Engineer: The target is a cupin domain-containing protein from Enterobacterales, and the binder is an antibody Fv.

Target sequence: MWQDPETGYLRRHVSPGEMPVDLVSVELPANTAVPMPAISYVSRRQLIWVIEGTLTFEAGTSTYEMAAGDCLELGDPADCVFRNKTTQGCRYAVIVLRPA

Starting design: VH: QVQLLESGAVLARPGTSVKISCKASGFTFSKSAMHWVKQRPGQGLEWIGGNNVYDNESMYDPKFQGRVTITADTSTSTVFMELSSLRSEDTAVYYCARMKRGRFDYWGQGTLVTVSS VL: DIQMTQSPSSLSASVGDRVTITCKASQDISDILSWYQQKPEKAPKSLIYYADNLDDGVPSRFSGSGSGTDYTLTISSLQPEDFATYYCLQGFSSLRTFGGGTKVEIK

Predicted structure:
Amino acid sequence: MWQDPETGYLRRHVSPGEMPVDLVSVELPANTAVPMPAISYVSRRQLIWVIEGTLTFEAGTSTYEMAAGDCLELGDPADCVFRNKTTQGCRYAVIVLRPA
Amino acid sequence: QVQLLESGAVLARPGTSVKISCKASGFTFSKSAMHWVKQRPGQGLEWIGGNNVYDNESMYDPKFQGRVTITADTSTSTVFMELSSLRSEDTAVYYCARMKRGRFDYWGQGTLVTVSS
Amino acid sequence: DIQMTQSPSSLSASVGDRVTITCKASQDISDILSWYQQKPEKAPKSLIYYADNLDDGVPSRFSGSGSGTDYTLTISSLQPEDFATYYCLQGFSSLRTFGGGTKVEIK
């Protein structure tokens, strides 16, 4: 488990280590933005699945407003921002497929 | 209430090192991010680097890489900045500040470091 | 690293004037920009974070706007206590950078 002290962004790797899949649970506090500008040069298929609250996900020039239950497959690597514009906490999962 | 109290002014000679401190109170220091900002007389603000106290990881502006070390001591709630190989352009006020939600929400009073021959 | 170009470097204005200060980033910083006020001999004070969020206790005459690479701090009606130097800061990169500052002189 890891928490970013600058944002309070809480990240927990929840998947078992042996499958070529990383399942990461994320808690994003109210009124918080987390940039990920150095997203990997390695092409990886990723999903974002919102469990609770609302996530504004910005990737390149695209912006996705995601509510609880929404799932988004990420495109090619780009600078991105995970943003919670609301006064409530947001919880989502990131699923990362590693190359076999 | 949040307070950041910095150590007193320092007079140092070129080529030496200085270590200054910033004692924090009023928040959970062990879960904070503490940074240092330089301001030369009559000049603007310049970011030096920071320390994520939670995992004790530091990051520095490349202009200071190799000469600056930022550390934290959770037992005393204190963040430190050590600057080595001092030169005249290091004469400045050094602020500690807490990073939160993309900005420095609280600042220390500043520590004047004077480097003279 | 991300260059922040702040303009003007200084300005003079009268009490009651509307004042605007701009920061231009060398790349898109996704609204992760903050504004600071610094009075002579004092530490900076946070005014605005995430481009347009007013920090606690900051008078409502201060506002922030902009997106992408272009950001603006506005003082809607300049007061005598607003004499200060103003700085922007991008927090998008882990390597933070300040703008060069804008000195506001009241006449």

How does the antibody sit?

Analyst: All structures and outcomes here come from a prediction model, with no assay behind them. Numbering runs sequentially along each chain, without an antibody scheme.

The binder surrounds a target loop containing P5 and E6. Target E6 forms a salt bridge with light-chain R96, hydrogen-bonds to heavy-chain H35 and lies against heavy-chain A33 and M99. Heavy-chain R101 bonds to it backbone to backbone and also hydrogen-bonds to the backbone of target A30 and N31. Heavy-chain A33, N52 and Y54 cover target P5, with Y54 reaching target W2 too.

Along the target's strands, light-chain Y50 lies across N31, T32 and A33, light-chain I32 meets A33 and P35, and light-chain F92 meets P35 and V81. The backbone of light-chain S30 hydrogen-bonds to target R83.

Engineer: Each variant is compared with the parent sequence, the best design so far. What does heavy-chain R101E do?

Analyst: It is predicted to weaken binding sharply. The arginine bonds to target E6, A30 and N31, whereas the variant has no reliable placement. A negative charge so close to target E6 is probably repelled.

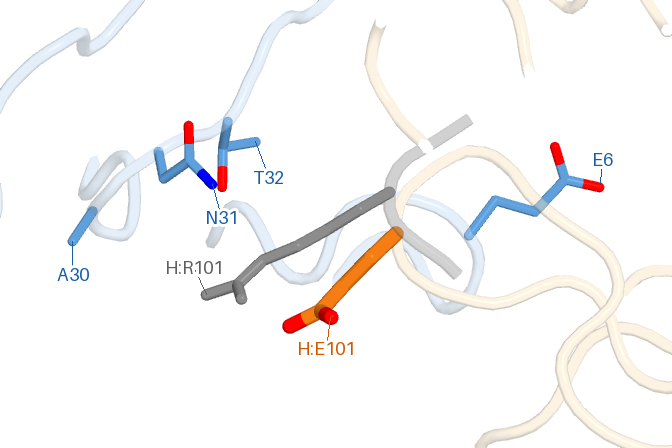
Heavy-chain R101E beside target E6, A30, N31 and T32, with the old side chain gray, the new one orange and target residues blue. Each close-up shows one of several predicted models, with close polar atoms joined by dashes; the text goes by what most predictions agree on, which may be fewer bonds.

Engineer: And heavy-chain M99K?

Analyst: The modelled interface deteriorates badly. Methionine offers target E6 an uncharged surface. Lysine might seem a natural partner for glutamate, yet no dependable arrangement emerges. Burying another positive charge where light-chain R96 already pairs with that glutamate may be costly.

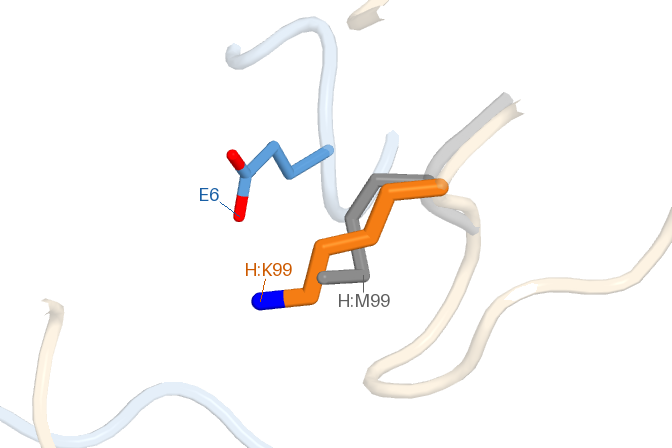
Heavy-chain M99K next to target E6.

Engineer: What about heavy-chain R101N?

Analyst: Predicted binding is essentially unchanged, and the parent sequence stays. Asparagine keeps the backbone bond to target E6 but loses the bonds to target A30 and N31. Those appear dispensable here, which points to charge as glutamate's problem at this position.

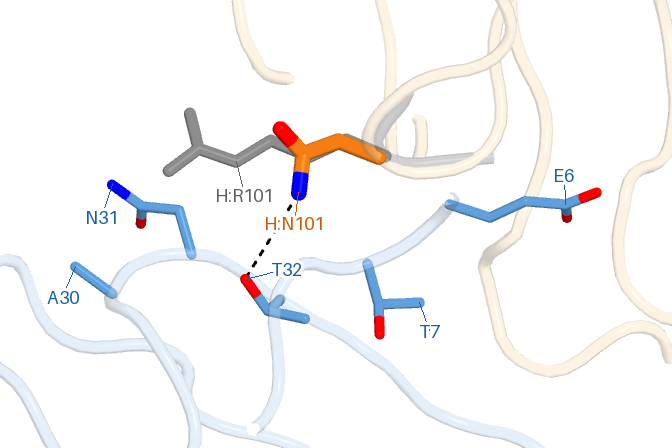
Heavy-chain R101N with target E6, T7, A30, N31 and T32.

Engineer: How does light-chain F92T fare?

Analyst: The predicted effect is strongly negative. Phenylalanine covers target P35 and V81, and with threonine the binding arrangement becomes uncertain. The small, more polar side chain probably cannot span that hydrophobic patch.

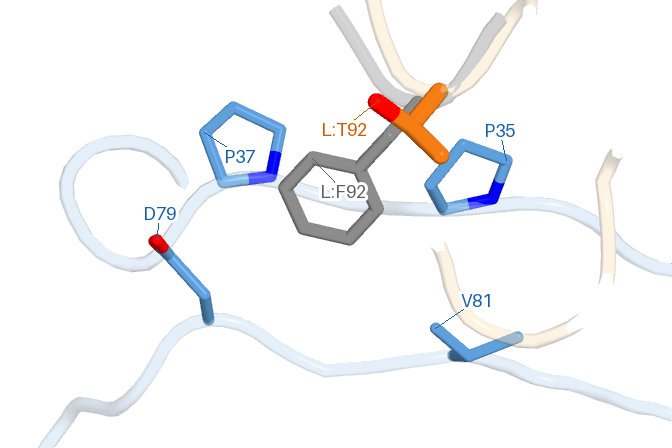
Light-chain F92T near target P35, P37, D79 and V81.

Engineer: Suppose the replacements come together, as in heavy-chain A33M/M99Y/K100E.

Analyst: That is predicted to weaken binding greatly. All three original residues border target E6, although K100 only grazes it, and the new contacts cannot be trusted. Crowding of the loop or repulsion from the added acid could be responsible, but the variant does not separate them.

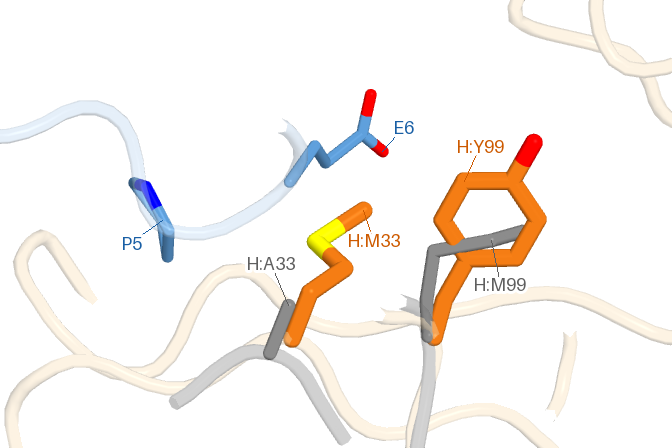
Heavy-chain A33M/M99Y around target P5 and E6.

Engineer: What happens with heavy-chain N52L/R101M and light-chain Q27K?

Analyst: The modelled interface deteriorates severely, leaving no clear placement. In the parent sequence, heavy-chain N52 rests on target P5, heavy-chain R101 bonds to the target backbone, and light-chain Q27 has no consistent contact. Making the heavy-chain pair nonpolar may be unfavorable, but no single replacement can be blamed.

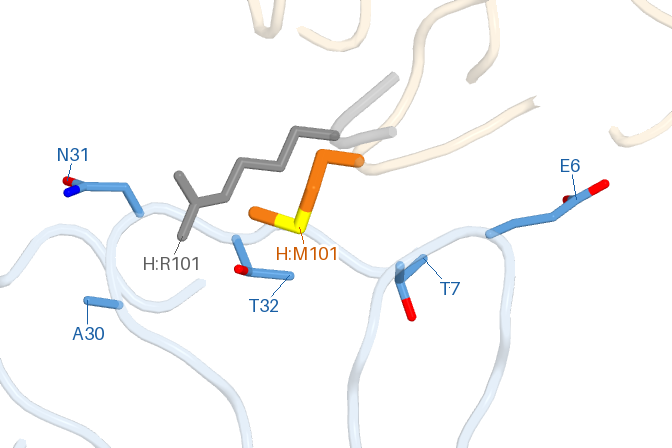
Heavy-chain R101M alongside target E6, T7, A30, N31 and T32.

Engineer: And heavy-chain D55F/M99H with light-chain F92Y?

Analyst: The predicted effect is negative. Beforehand, heavy-chain D55 skims target W2, heavy-chain M99 meets target E6, and light-chain F92 covers target P35 and V81. The variant's geometry is too uncertain to show which change matters.

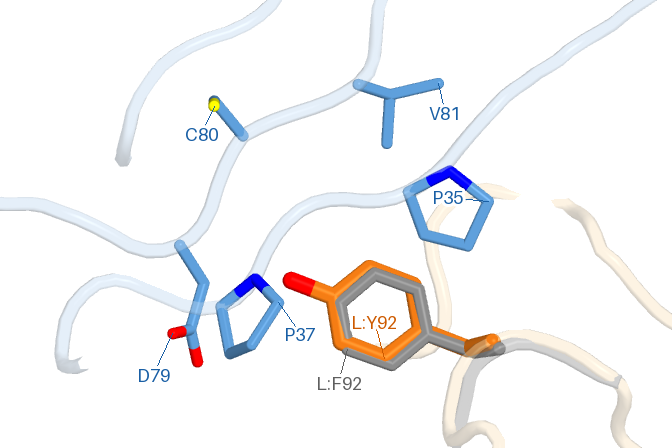
Light-chain F92Y with target P35, P37, D79, C80 and V81.

Engineer: What does light-chain S30D do alone?

Analyst: It is predicted to weaken binding substantially, with no trustworthy arrangement. An acid near target R83 looks attractive, but serine makes that contact through its backbone. Target E58 is also nearby and may repel the aspartate.

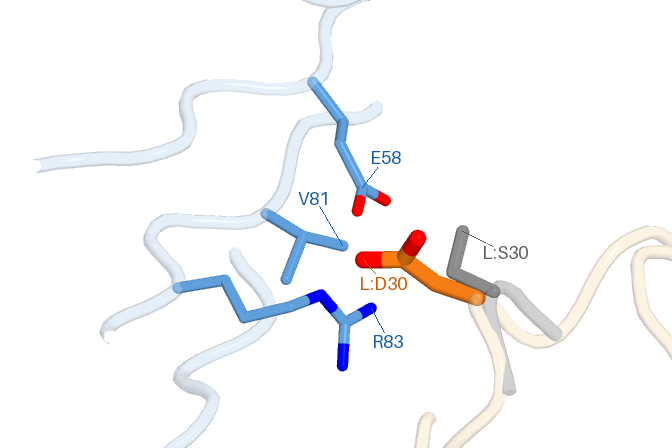
Light-chain S30D, overlaid on the earlier design's pose, near target E58, V81 and R83.

Engineer: How about heavy-chain A33V/H35K with light-chain G91E?

Analyst: The predicted effect is large and negative. Heavy-chain A33 and H35 originally sit against target E6, with H35 hydrogen-bonding to it, while light-chain G91 brushes target P35. The new contacts are unresolved, though extra bulk and charge in these close quarters could plausibly disrupt the fit.

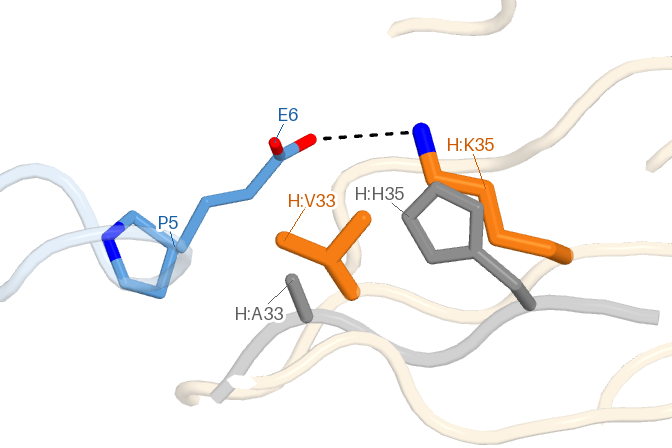
Heavy-chain A33V/H35K beside target P5 and E6.

Engineer: Take heavy-chain S32N/Y54F with light-chain Y50L.

Analyst: The modelled interface deteriorates greatly, and the antibody cannot be placed reliably. Heavy-chain S32 only just reaches target P5 in the parent sequence, while heavy-chain Y54 covers target W2 and P5. Leucine lacks both the flat ring of light-chain Y50 and the hydroxyl that bonds to the target A33 backbone. That is a possible cause, though not an isolated one.

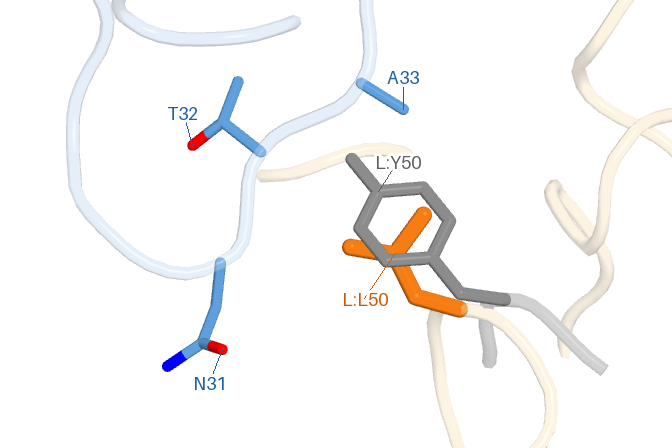
Light-chain Y50L against target N31, T32 and A33.

Engineer: What comes of heavy-chain D55E?

Analyst: The predicted effect is about neutral, so it is not carried forward. Aspartate hardly reaches target W2, whereas the longer glutamate lies against it and forms a hydrogen bond. Extra contact does not automatically improve a design.

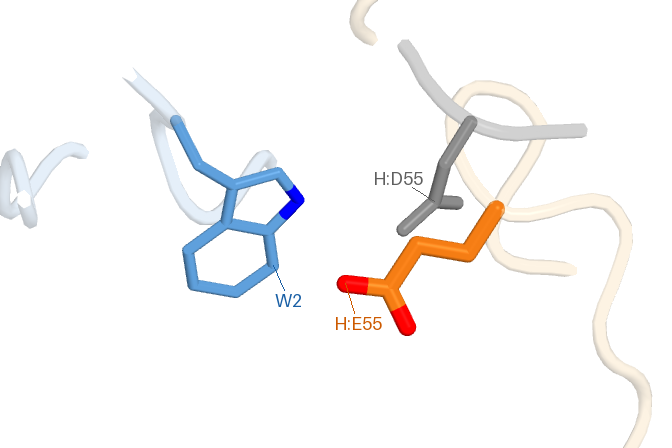
Heavy-chain D55E next to target W2.

Engineer: And heavy-chain Y54D/M99F with light-chain F92Y?

Analyst: The modelled interface improves, and this becomes the parent sequence. Heavy-chain D54 gives up the tyrosine's packing against target W2 and P5, only brushing W2 and Q3. Heavy-chain F99 lies against target E6 as methionine does. Light-chain Y92 keeps target P35 but loses V81.

The contacts alone do not explain the gain. A rigid, nonpolar ring may support target E6 better, but the credit belongs to the combination.

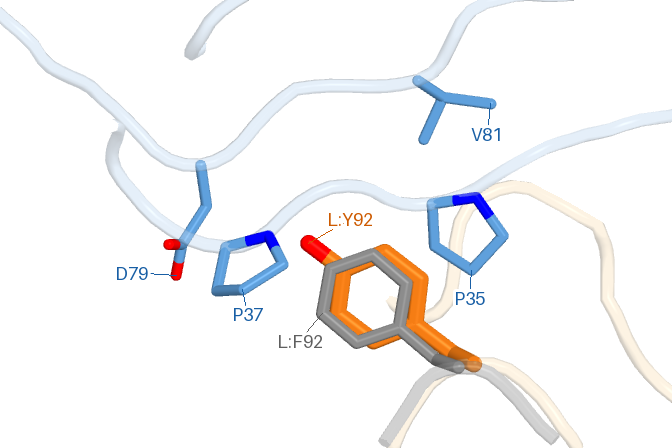
Light-chain F92Y beside target P35, P37, D79 and V81.

Engineer: From that parent sequence, what does heavy-chain F99H do?

Analyst: It is predicted to weaken binding sharply. Histidine still rests against target E6 and even adds hydrogen bonds to its backbone and side chain. Those bonds may not repay the cost of removing water from a polar ring. Together with the lysine result, this suggests the position prefers a nonpolar side chain.

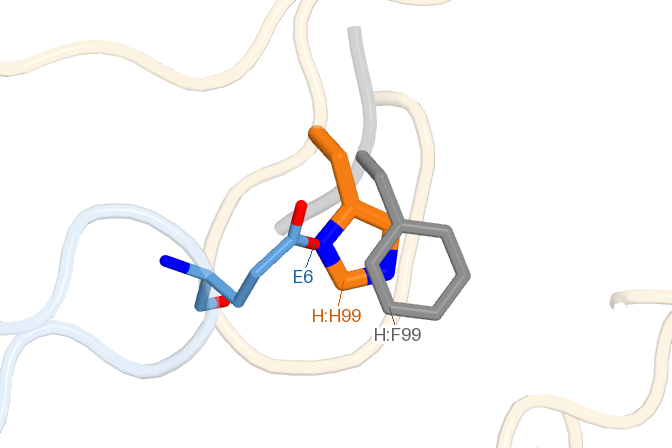
Heavy-chain F99H against target E6.

Engineer: What about light-chain Y50F?

Analyst: The modelled interface deteriorates. The ring still covers target N31, T32 and A33, but without the hydroxyl the bond to the A33 backbone disappears. A hydrogen bond from light-chain N53 to target N31 goes too, so the hydroxyl may help align neighboring contacts.

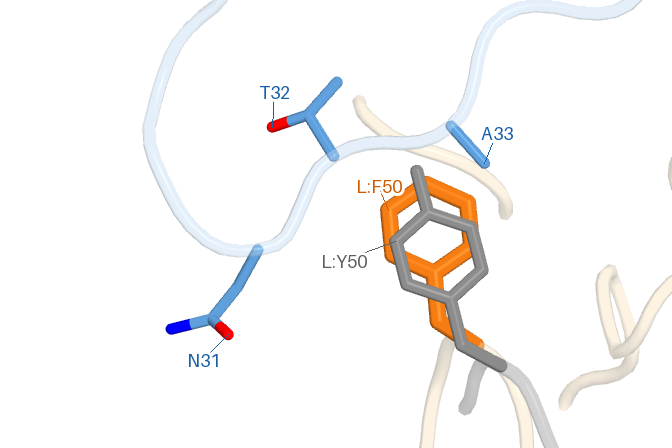
Light-chain Y50F with target N31, T32 and A33.

Engineer: How does heavy-chain F99M fare with light-chain D31W/R96Y?

Analyst: The predicted effect is strongly negative, and no reliable complex emerges. Tyrosine cannot reproduce the salt bridge from light-chain R96 to target E6, making that replacement a natural suspect. However, the same glutamate also loses its phenylalanine neighbor, and a bulky tryptophan arrives where light-chain D31 just grazes target R83.

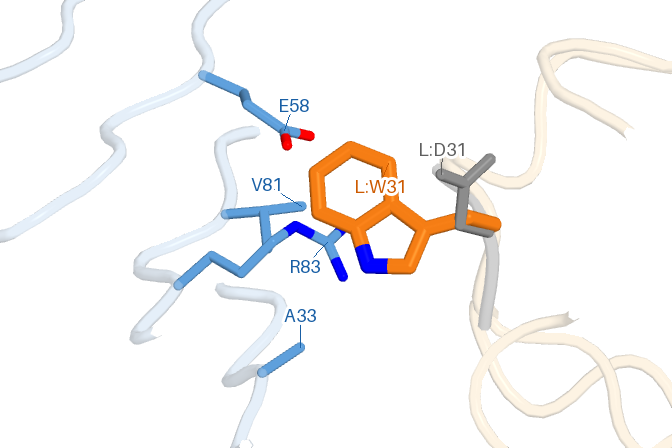
Light-chain D31W, overlaid on the earlier design's pose, with target A33, E58, V81 and R83.

Engineer: And heavy-chain D54Y/R101N with light-chain I32F?

Analyst: Binding is predicted to weaken greatly, with the new geometry uncertain. Heavy-chain D54Y restores the starting residue near target W2, and heavy-chain R101N is neutral in the starting design. Suspicion therefore falls on light-chain I32F, whose ring may not fit where isoleucine meets target A33 and P35. The other replacements could still matter in this background.

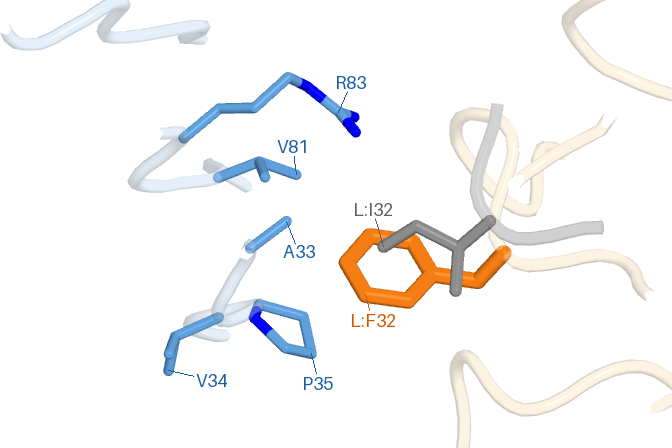
Light-chain I32F near target A33, V34, P35, V81 and R83.

Engineer: Consider heavy-chain F99Y with light-chain S30K/Y92N.

Analyst: The modelled interface deteriorates severely. The variant adds a hydroxyl to the ring beside target E6, puts a positive charge near target R83 and removes the ring covering target P35. Any of these could hurt, and without a dependable placement the cause stays open.

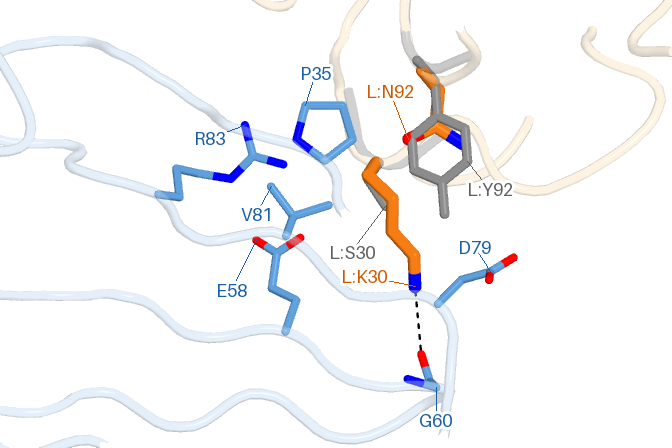
Light-chain S30K/Y92N among target P35, E58, G60, D79, V81 and R83.

Engineer: What does heavy-chain K100L do?

Analyst: It is predicted to strengthen binding and is carried forward. Lysine makes only glancing contact with target E6, while leucine settles against target T7. As the sole replacement, it earns the credit, probably because it extends nonpolar packing along the loop without burying a charge.

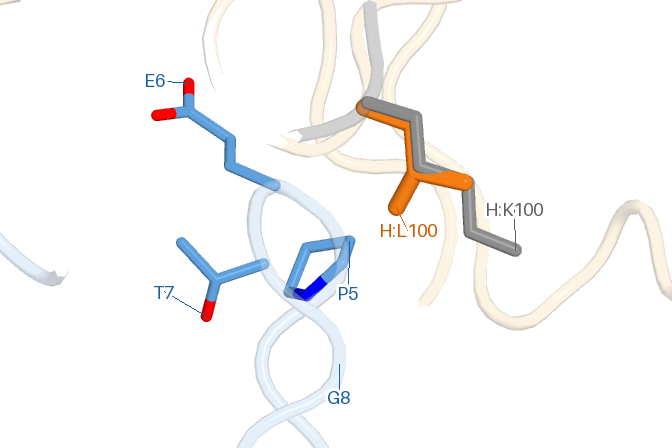
Heavy-chain K100L beside target P5, E6, T7 and G8.

Engineer: Which design comes out best overall?

Analyst: The one carrying heavy-chain Y54D/M99F/K100L and light-chain F92Y. It is predicted to bind far better than the starting design, and its interface is modelled with confidence.

Final design: VH: QVQLLESGAVLARPGTSVKISCKASGFTFSKSAMHWVKQRPGQGLEWIGGNNVDDNESMYDPKFQGRVTITADTSTSTVFMELSSLRSEDTAVYYCARFLRGRFDYWGQGTLVTVSS VL: DIQMTQSPSSLSASVGDRVTITCKASQDISDILSWYQQKPEKAPKSLIYYADNLDDGVPSRFSGSGSGTDYTLTISSLQPEDFATYYCLQGYSSLRTFGGGTKVEIK

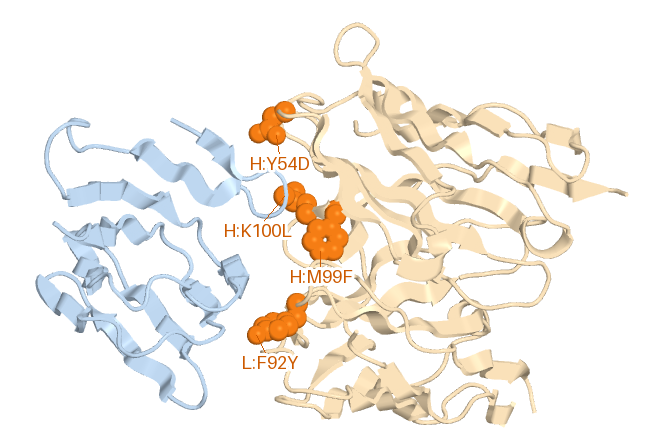
The whole final complex, with the target pale blue, the binder pale orange and side chains that differ from the start as orange spheres.

Engineer: So what does this target want from a binder?

Analyst: The predictions favor a close fit around target P5, E6 and T7. Light-chain R96 supplies the countercharge, while nonpolar heavy-chain F99 and L100 provide packing, alongside the small heavy-chain A33 and polar N52. Heavy-chain position 101 contributes a backbone bond that either arginine or asparagine can make. In the final model, heavy-chain D54 also hydrogen-bonds to target W2.

Along the strands, they favor tyrosine at light-chain 50 for both ring and hydroxyl, and an aromatic residue at light-chain 92 over target P35. Light-chain I32 adds aliphatic packing, light-chain N53 bonds to target N31, and the small, neutral light-chain S30 bonds to both target E58 and R83.

They argue against an acid at heavy-chain 101 or light-chain 30, lysine or histidine at heavy-chain 99, a small polar residue at light-chain 92, and removing the hydroxyl of light-chain Y50.